# Designing a nanobody against a hydrogenase maturation protease

The target is a hydrogenase maturation protease from Thermoplasmata. The site is formed by two helical stretches and an adjoining loop, with hydrophobic side chains bordered by polar and charged ones.

Target sequence: MSSFAVVGLGNPLRGDDGVGIVLIERLRECSVKLPRGVEILDGGTGGLGLVHVFSRFETIIVVDAVDFGGKPGAYRFFKLDEVESFSSDNVLSSHEDDFLKVLSFFKKLDSSPKKVFVFGVQPKSVSYGMKLSSEVEERVGFLVDELIKKVTSVFS

Starting nanobody sequence: DVQLVESGGGVVQPGGSLRLSCVASGYTSGLLYMGWYRQAPGKEREKVAHIILSYHTEYADSAKGRFTISRDESKNTVYLQMNSLRPEDTAAYYCRAVDFETLPDYWGQGTLVTVSS

Backbone model:
Amino acid sequence: MSSFAVVGLGNPLRGDDGVGIVLIERLRECSVKLPRGVEILDGGTGGLGLVHVFSRFETIIVVDAVDFGGKPGAYRFFKLDEVESFSSDNVLSSHEDDFLKVLSFFKKLDSSPKKVFVFGVQPKSVSYGMKLSSEVEERVGFLVDELIKKVTSVFS
Amino acid sequence: DVQLVESGGGVVQPGGSLRLSCVASGYTSGLLYMGWYRQAPGKEREKVAHIILSYHTEYADSAKGRFTISRDESKNTVYLQMNSLRPEDTAAYYCRAVDFETLPDYWGQGTLVTVSS
Repeated sequence: MSSFAVVGLGNPLRGDDGVGIVLIERLRECSVKLPRGVEILDGGTGGLGLVHVFSRFETIIVVDAVDFGGKPGAYRFFKLDEVESFSSDNVLSSHEDDFLKVLSFFKKLDSSPKKVFVFGVQPKSVSYGMKLSSEVEERVGFLVDELIKKVTSVFS
Repeated sequence: DVQLVESGGGVVQPGGSLRLSCVASGYTSGLLYMGWYRQAPGKEREKVAHIILSYHTEYADSAKGRFTISRDESKNTVYLQMNSLRPEDTAAYYCRAVDFETLPDYWGQGTLVTVSS
């Protein structure tokens, strides 16, 4: 049974806030490049969708738009099972309140998952719109390649 | 504001079966986690089984294959079917619920299970 998932978060109607969804859709097209047993899931905007995923998987990579003050289309990859060391210096998900609530819920339960990582992409714009900004869109291919590397590294 | 009441405990011979029930009352709509815990005399309380979203279940190693947790949303009730009971299963069994929105723990008062020959 697989215990590894890559979960896209975001709202595809809000510009670059849809990047997590775009990346996992592209990752599905390249699934042959991934280790066997990695599941690729749409987690919606993070609330109930993440509860479903967190209940099922021991290792999770969350793919989301994250404002860390970088250039649009840059990314950071980091582990969240040591949340305290990341929260004050860092990288805030655009869905931070819902995401942190889910983490708090499962931490209270001493239950799955064991490892949670974030692949966070810097947005330019999250205004209403069904398309990524040109700055983020032009980096999608690169970001997918980087995401594959991270998935492969964490899997091993 | 949530109250949990367990029932179904009792005395049973080794190899027997019992079905525990936990009825939740009050404001129950956000109880995404419900579980069964037990505490034997002189031991720490330990998880036996839990259910999340009424379908994701996990069991302690000591319970796997013998116990089944289930939930009936229409009755706000969680069950623990315990089969092939052993003397080691003798304990007070407690129901736990956790509300997703506010995260308080809710515990029942417990129901005693005694397995003796």

Nothing here is measured in a lab: the structures and the effect of each change are computer predictions. Residues are numbered sequentially along each chain, not by an antibody scheme. Each design is made from, and compared with, the best so far, called the reference.

## The CDRs against the target helices

Q: What does Y55H/D105W do to the starting nanobody?

A: It scores far below the reference. Originally, Y55 in CDR2 lies against target H52 and hydrogen-bonds to it, while D105 in CDR3 forms a salt bridge with target K108. Histidine shortens the first side chain and tryptophan removes the charge of the second. The design cannot be placed reliably on the target, so its contacts are unknown.

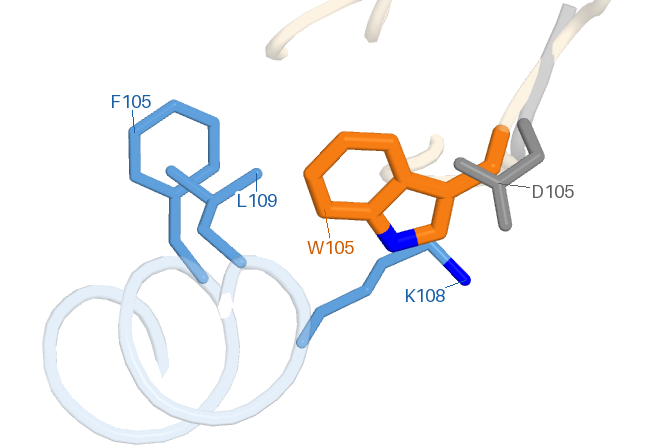
D105W laid onto the reference pose near target F105, K108 and L109, with the old side chain gray, the new one orange and target residues blue. In every panel, a dashed line is a polar contact in that particular model; a bond that most other predictions lack is treated as absent in the text.

Q: How does Y33D/L53P fare?

A: It is predicted to bind far worse. In the reference, Y33 in CDR1 covers target F105 and L109, and L53 in CDR2 meets target V51 and H52. No dependable pose emerges for the design. A charge beside hydrophobic residues and a proline constraining the loop are both plausible causes.

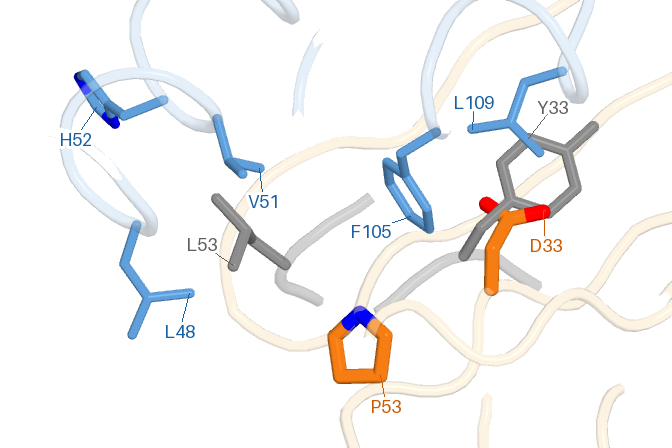
Y33D/L53P with target V51, H52, F105 and L109.

Q: What follows from R96G/E101Y in CDR3?

A: The design scores below the reference. Binder R96 only grazes target K108 and L109, whereas E101 pairs with target K101. Tyrosine cannot keep that salt bridge, and glycine may loosen the base of the loop, but the new pose is too uncertain to support either explanation.

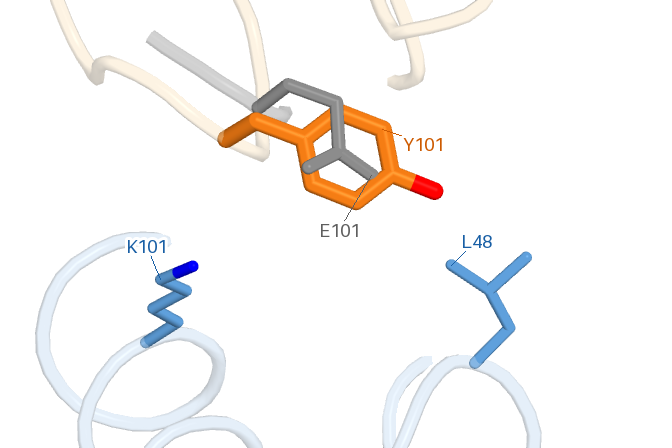
E101Y beside target L48 and K101.

Q: What is the effect of L53Y/Y55F in CDR2?

A: These substitutions are expected to reduce affinity. Y53 makes no lasting contact, and F55 takes over the packing against target V51 and H52, without the hydrogen bond of Y55. Binder H56 gains a hydrogen bond to the backbone of target S55 but leaves target R56. The rearranged rings may fit this helix less well.

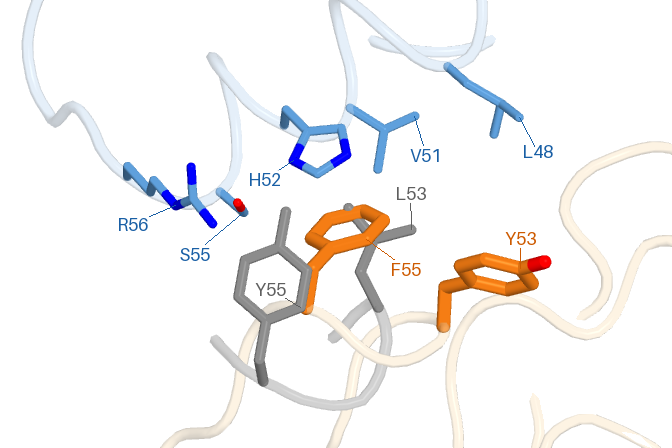
L53Y/Y55F with target V51, H52, S55 and R56.

Q: How does L32I/F100G compare?

A: It falls far below the reference. L32 in CDR1 touches target F105, and F100 in CDR3 sits among target V51, K101, V102 and F105. The design has no trustworthy pose. Removing a ring that spans both helices probably costs more than reshaping a leucine, though the two are not tested separately.

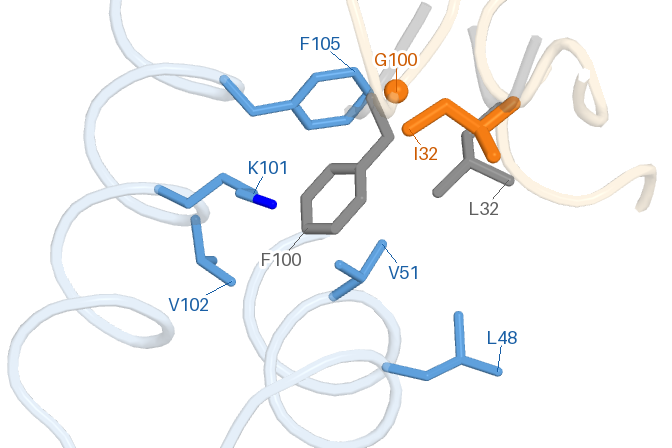
L32I/F100G laid onto the reference pose, with target V51, K101, V102 and F105.

## Around target K108 and H52

Q: What happens with L103Q/P104S in CDR3?

A: The design scores above the reference and replaces it. Q103 keeps the leucine's packing against target S104 and F105 and its backbone hydrogen bond to target K108, and adds a hydrogen bond to the backbone of target F105. Binder P104 brushes target K108, but its serine replacement has no steady contact, and binder D105 loses its salt bridge. The gain could come from the new bond or from a loop freed of proline.

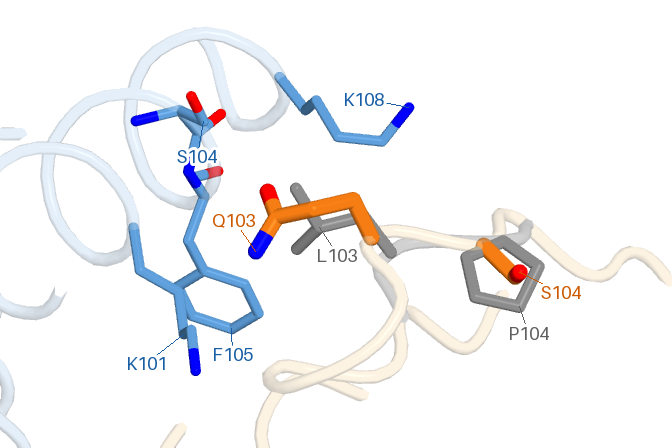
L103Q/P104S with target K101, S104, F105 and K108.

Q: What does Y55L/Q103L do?

A: It is predicted to bind better and becomes the reference, carrying binder S104 forward. The restored L103 still rests on target S104 and F105, without the hydrogen bonds of Q103. L55 hardly reaches target H52, which now hydrogen-bonds to binder H56 instead. Neither Y55 nor Q103 appears essential, although the contacts do not clearly explain the gain.

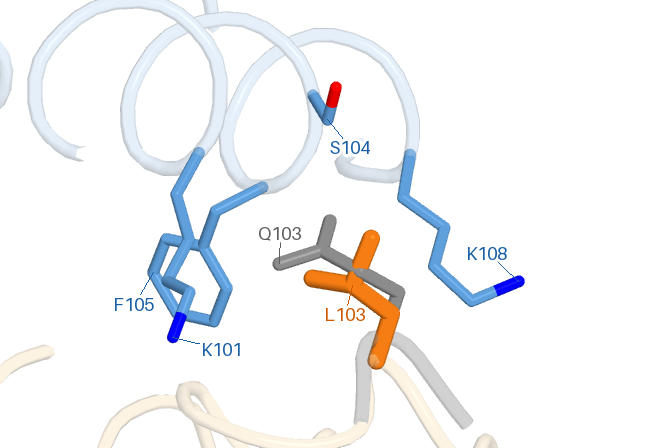
Q103L beside target K101, S104, F105 and K108.

Q: How does L55E/H56Y/R96K fare?

A: It is expected to enhance affinity, and all three substitutions enter the reference. E55 stays marginal to target H52. Y56 keeps the histidine's hydrogen bond to target H52 and its contacts with S55 and R56, and the larger ring also lies against H52. K96 trades the arginine's hydrogen bond to the backbone of target K108 for a salt bridge with target D110.

Binder framework residues Y37 and K47 also engage D110, and binder L32 reaches target V51. The broader interface may explain the gain, but no single substitution can take the credit.

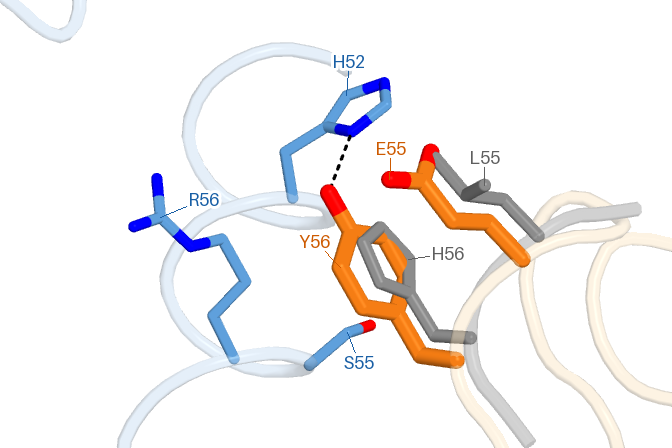
L55E/H56Y with target H52, S55 and R56.

## The F105 patch and the adjoining target loop

Q: What is the effect of L32D/E101D?

A: The design is predicted to bind worse. D32 still touches target F105 but loses V51, and the shorter D101 has a backbone hydrogen bond to target K101 in place of the salt bridge. Binder L103 also leaves target S104. Contacts gained elsewhere apparently fail to offset these losses and a charge beside a hydrophobic surface.

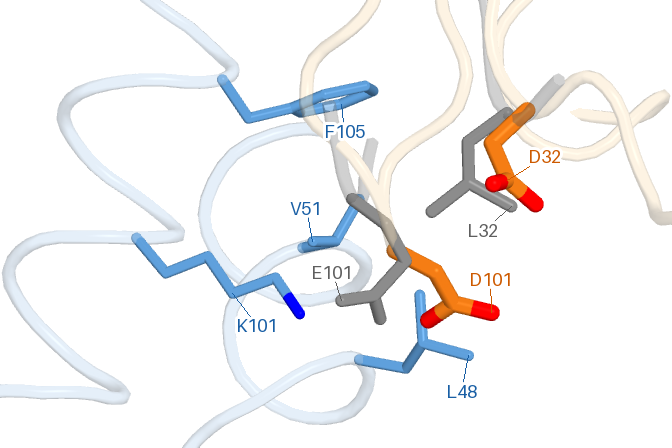
L32D/E101D with target V51, K101 and F105.

Q: What comes of L53A/E58Y/L103D?

A: It scores far below the reference. The small A53 loses target V51 and scarcely meets H52. In CDR2, E58 lies along target S111 and S112 and hydrogen-bonds to S112, whereas Y58 holds neither. D103 exchanges packing on target S104 and F105 for a salt bridge and backbone hydrogen bond with K108, and framework contacts with target D110 are lost. The new charge pair seems a poor substitute for so much packing.

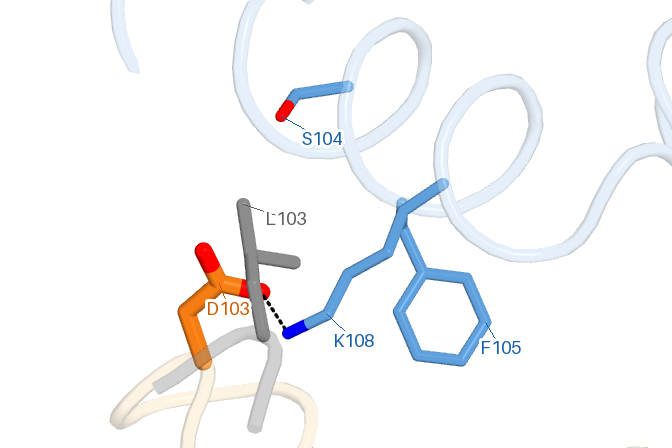
L103D beside target S104, F105 and K108.

Q: How does V98E/L103Q in CDR3 compare?

A: Predicted binding is far worse. V98 nestles against target F105, K108 and L109, while E98 gains a salt bridge to K108 but loses L109. Q103 keeps target F105 and adds hydrogen bonds along that helix, yet binder L32 and Y37 lose target V51 and D110, respectively. Since L103Q belongs to an earlier improvement, a charge at the hydrophobic position 98 is the likelier cause.

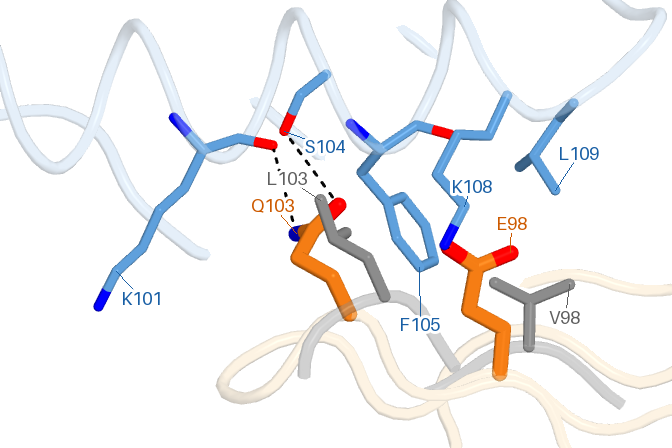
V98E/L103Q with target K101, S104, F105, K108 and L109.

Q: What does E58K/K96R/E101D do?

A: It scores level with the reference, which is kept. K58 lets go of target S111 and S112, and R96 gives up target D110 to sit near the like charge of K108. D101 retains the salt bridge to target K101. Binder Y37 and L32 lose target D110 and F105, respectively. The contacts do not explain the unchanged result, which suggests that these bonds to the target loop are dispensable.

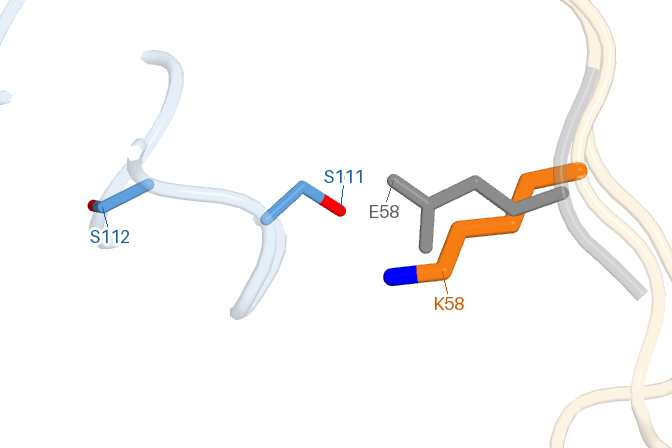
E58K beside target S111 and S112.

Q: What happens with L53D/L103D?

A: A large reduction in affinity is expected. D53 loses the leucine's hold on target V51 and only skims H52. D103 hydrogen-bonds to target S104 but no longer covers F105. Among other shifts, binder Y56 loses its hydrogen bond, K96 its salt bridge and V98 its contact with target L109. Short, charged side chains probably suit these nonpolar surfaces poorly.

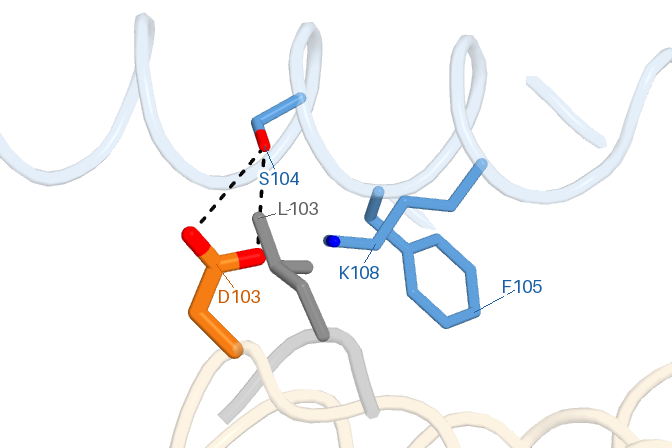
L103D with target S104, F105 and K108.

## CDR2 near target F106 and R56

Q: What is the effect of I52P/Y56F?

A: The design scores far below the reference. There, I52 contacts target F106, and Y56 lies across target H52, S55 and R56. Proline could distort CDR2, and phenylalanine lacks the hydroxyl for a hydrogen bond to H52. With no reliable pose, both explanations remain tentative.

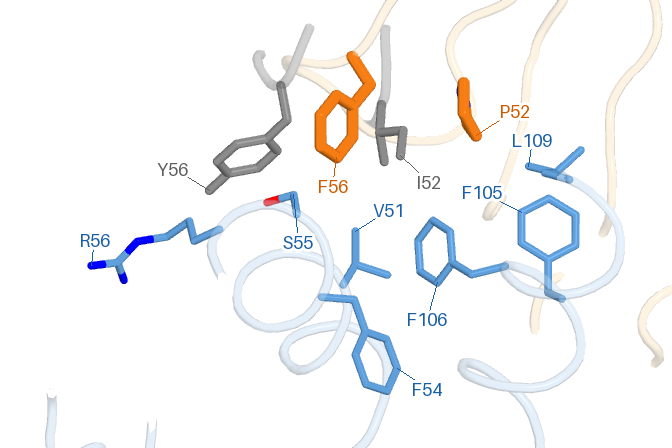
I52P/Y56F with target S55, R56 and F106 among their neighbours.

Q: How does I52K/L53Q/Y56L fare?

A: It is predicted to bind far worse. The hydrophobic side chains facing target F106, V51 and H52 become charged or polar, and position 56 loses its ring and hydroxyl. This plausibly strips CDR2 of its fit, although the design's placement is too uncertain to assign contacts.

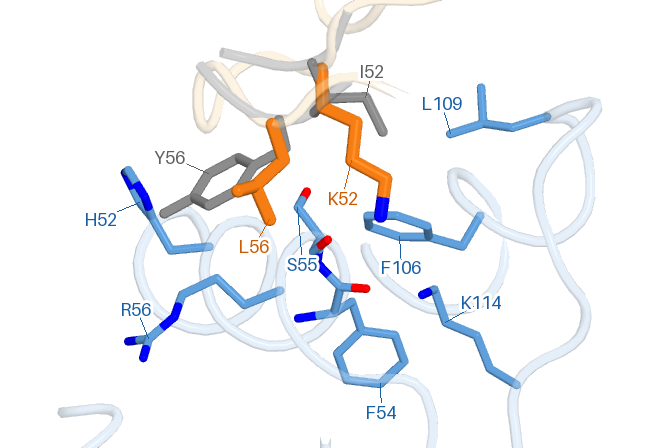
I52K/Y56L laid onto the reference pose, with target H52, S55, R56 and F106.

## CDR3 along the target's F105 helix

Q: What follows from F100L/L103W?

A: The pair is expected to reduce affinity. The pose shifts: W103 moves from the leucine's place on target S104 and F105 into the site F100 held, among target V51, K101, V102 and F105. L100 meets target L48 instead, and framework contacts with target D110 are lost. The site seems to attract an aromatic ring, but supplying it from position 103 may compromise the overall fit.

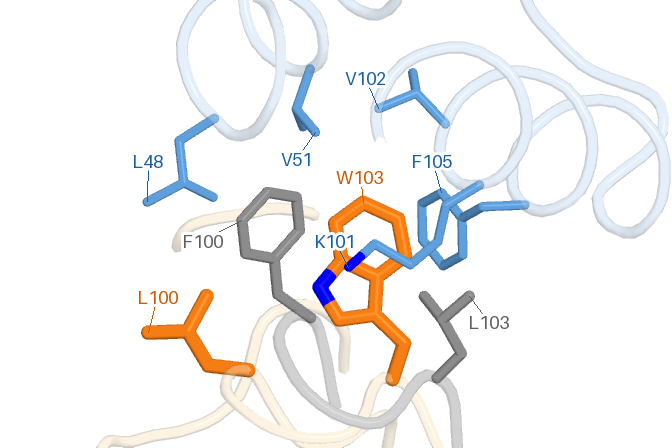
F100L/L103W, with the old binder laid onto the new pose, near target L48, V51, K101, V102 and F105.

Q: What does E58S/L103Y do?

A: It scores far below the reference. S58 loses the glutamate's contacts with target S111 and S112, and binder Y37 and K47 lose their bonds to target D110. Y103 keeps the packing on target S104 and F105 and adds a backbone hydrogen bond to K108. Similar loop losses are tolerated in E58K/K96R/E101D, so the bulk of tyrosine may matter, but the contacts leave the size of the drop unexplained.

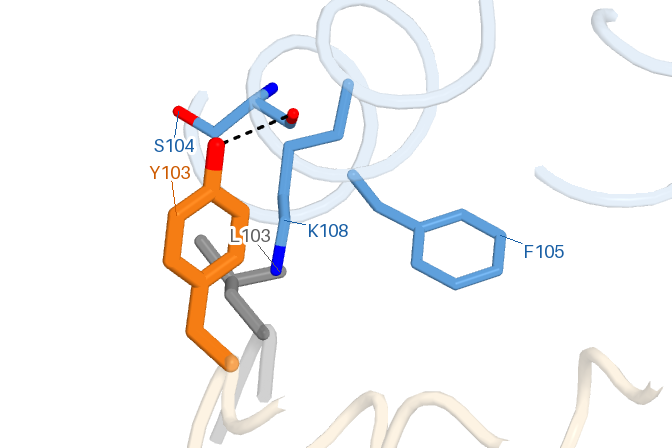
L103Y beside target S104, F105 and K108.

## The whole interface

The best design is the reference produced by L55E/H56Y/R96K. It differs from the start by Y55E/H56Y/R96K/P104S and scores far above it, with moderate confidence in the predicted interface.

Final sequence: DVQLVESGGGVVQPGGSLRLSCVASGYTSGLLYMGWYRQAPGKEREKVAHIILSEYTEYADSAKGRFTISRDESKNTVYLQMNSLRPEDTAAYYCKAVDFETLSDYWGQGTLVTVSS

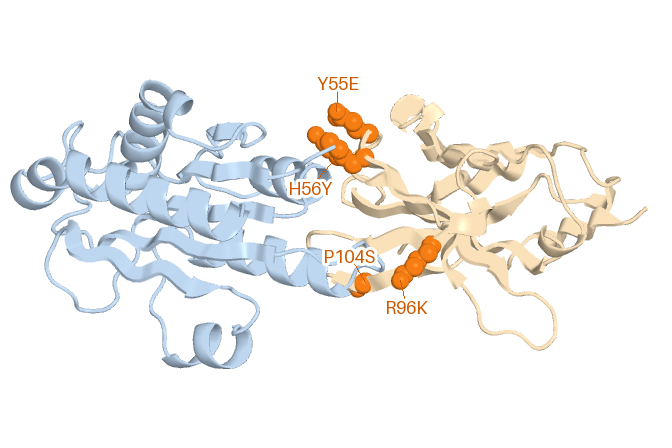
The final complex, with the target pale blue, the binder pale orange and the side chains that differ from the start as orange spheres.

The predictions favor a hydrophobic centre over target V51, F105, F106 and L109. The binder supplies it with aromatic Y33 and F100 and aliphatic L32, I52, L53, V98 and L103. Because substitutions always come in groups here, each position's preference is an inference.

At the rim, the favored binder has a hydrogen-bonding ring, Y56, against target H52, and acidic residues at 101 and 105 opposite target K101 and K108. Binder K96, Y37 and K47 meet target D110, and E58 meets target S112, though several of these loop contacts appear optional. Binder positions 55 and 104 need little direct contact.

The predictions disfavor designs that put charges into the hydrophobic centre, place proline at binder 52 or 53, remove the ring at 100 or put a bulky aromatic at 103. In these models, an added salt bridge does not make up for lost central packing.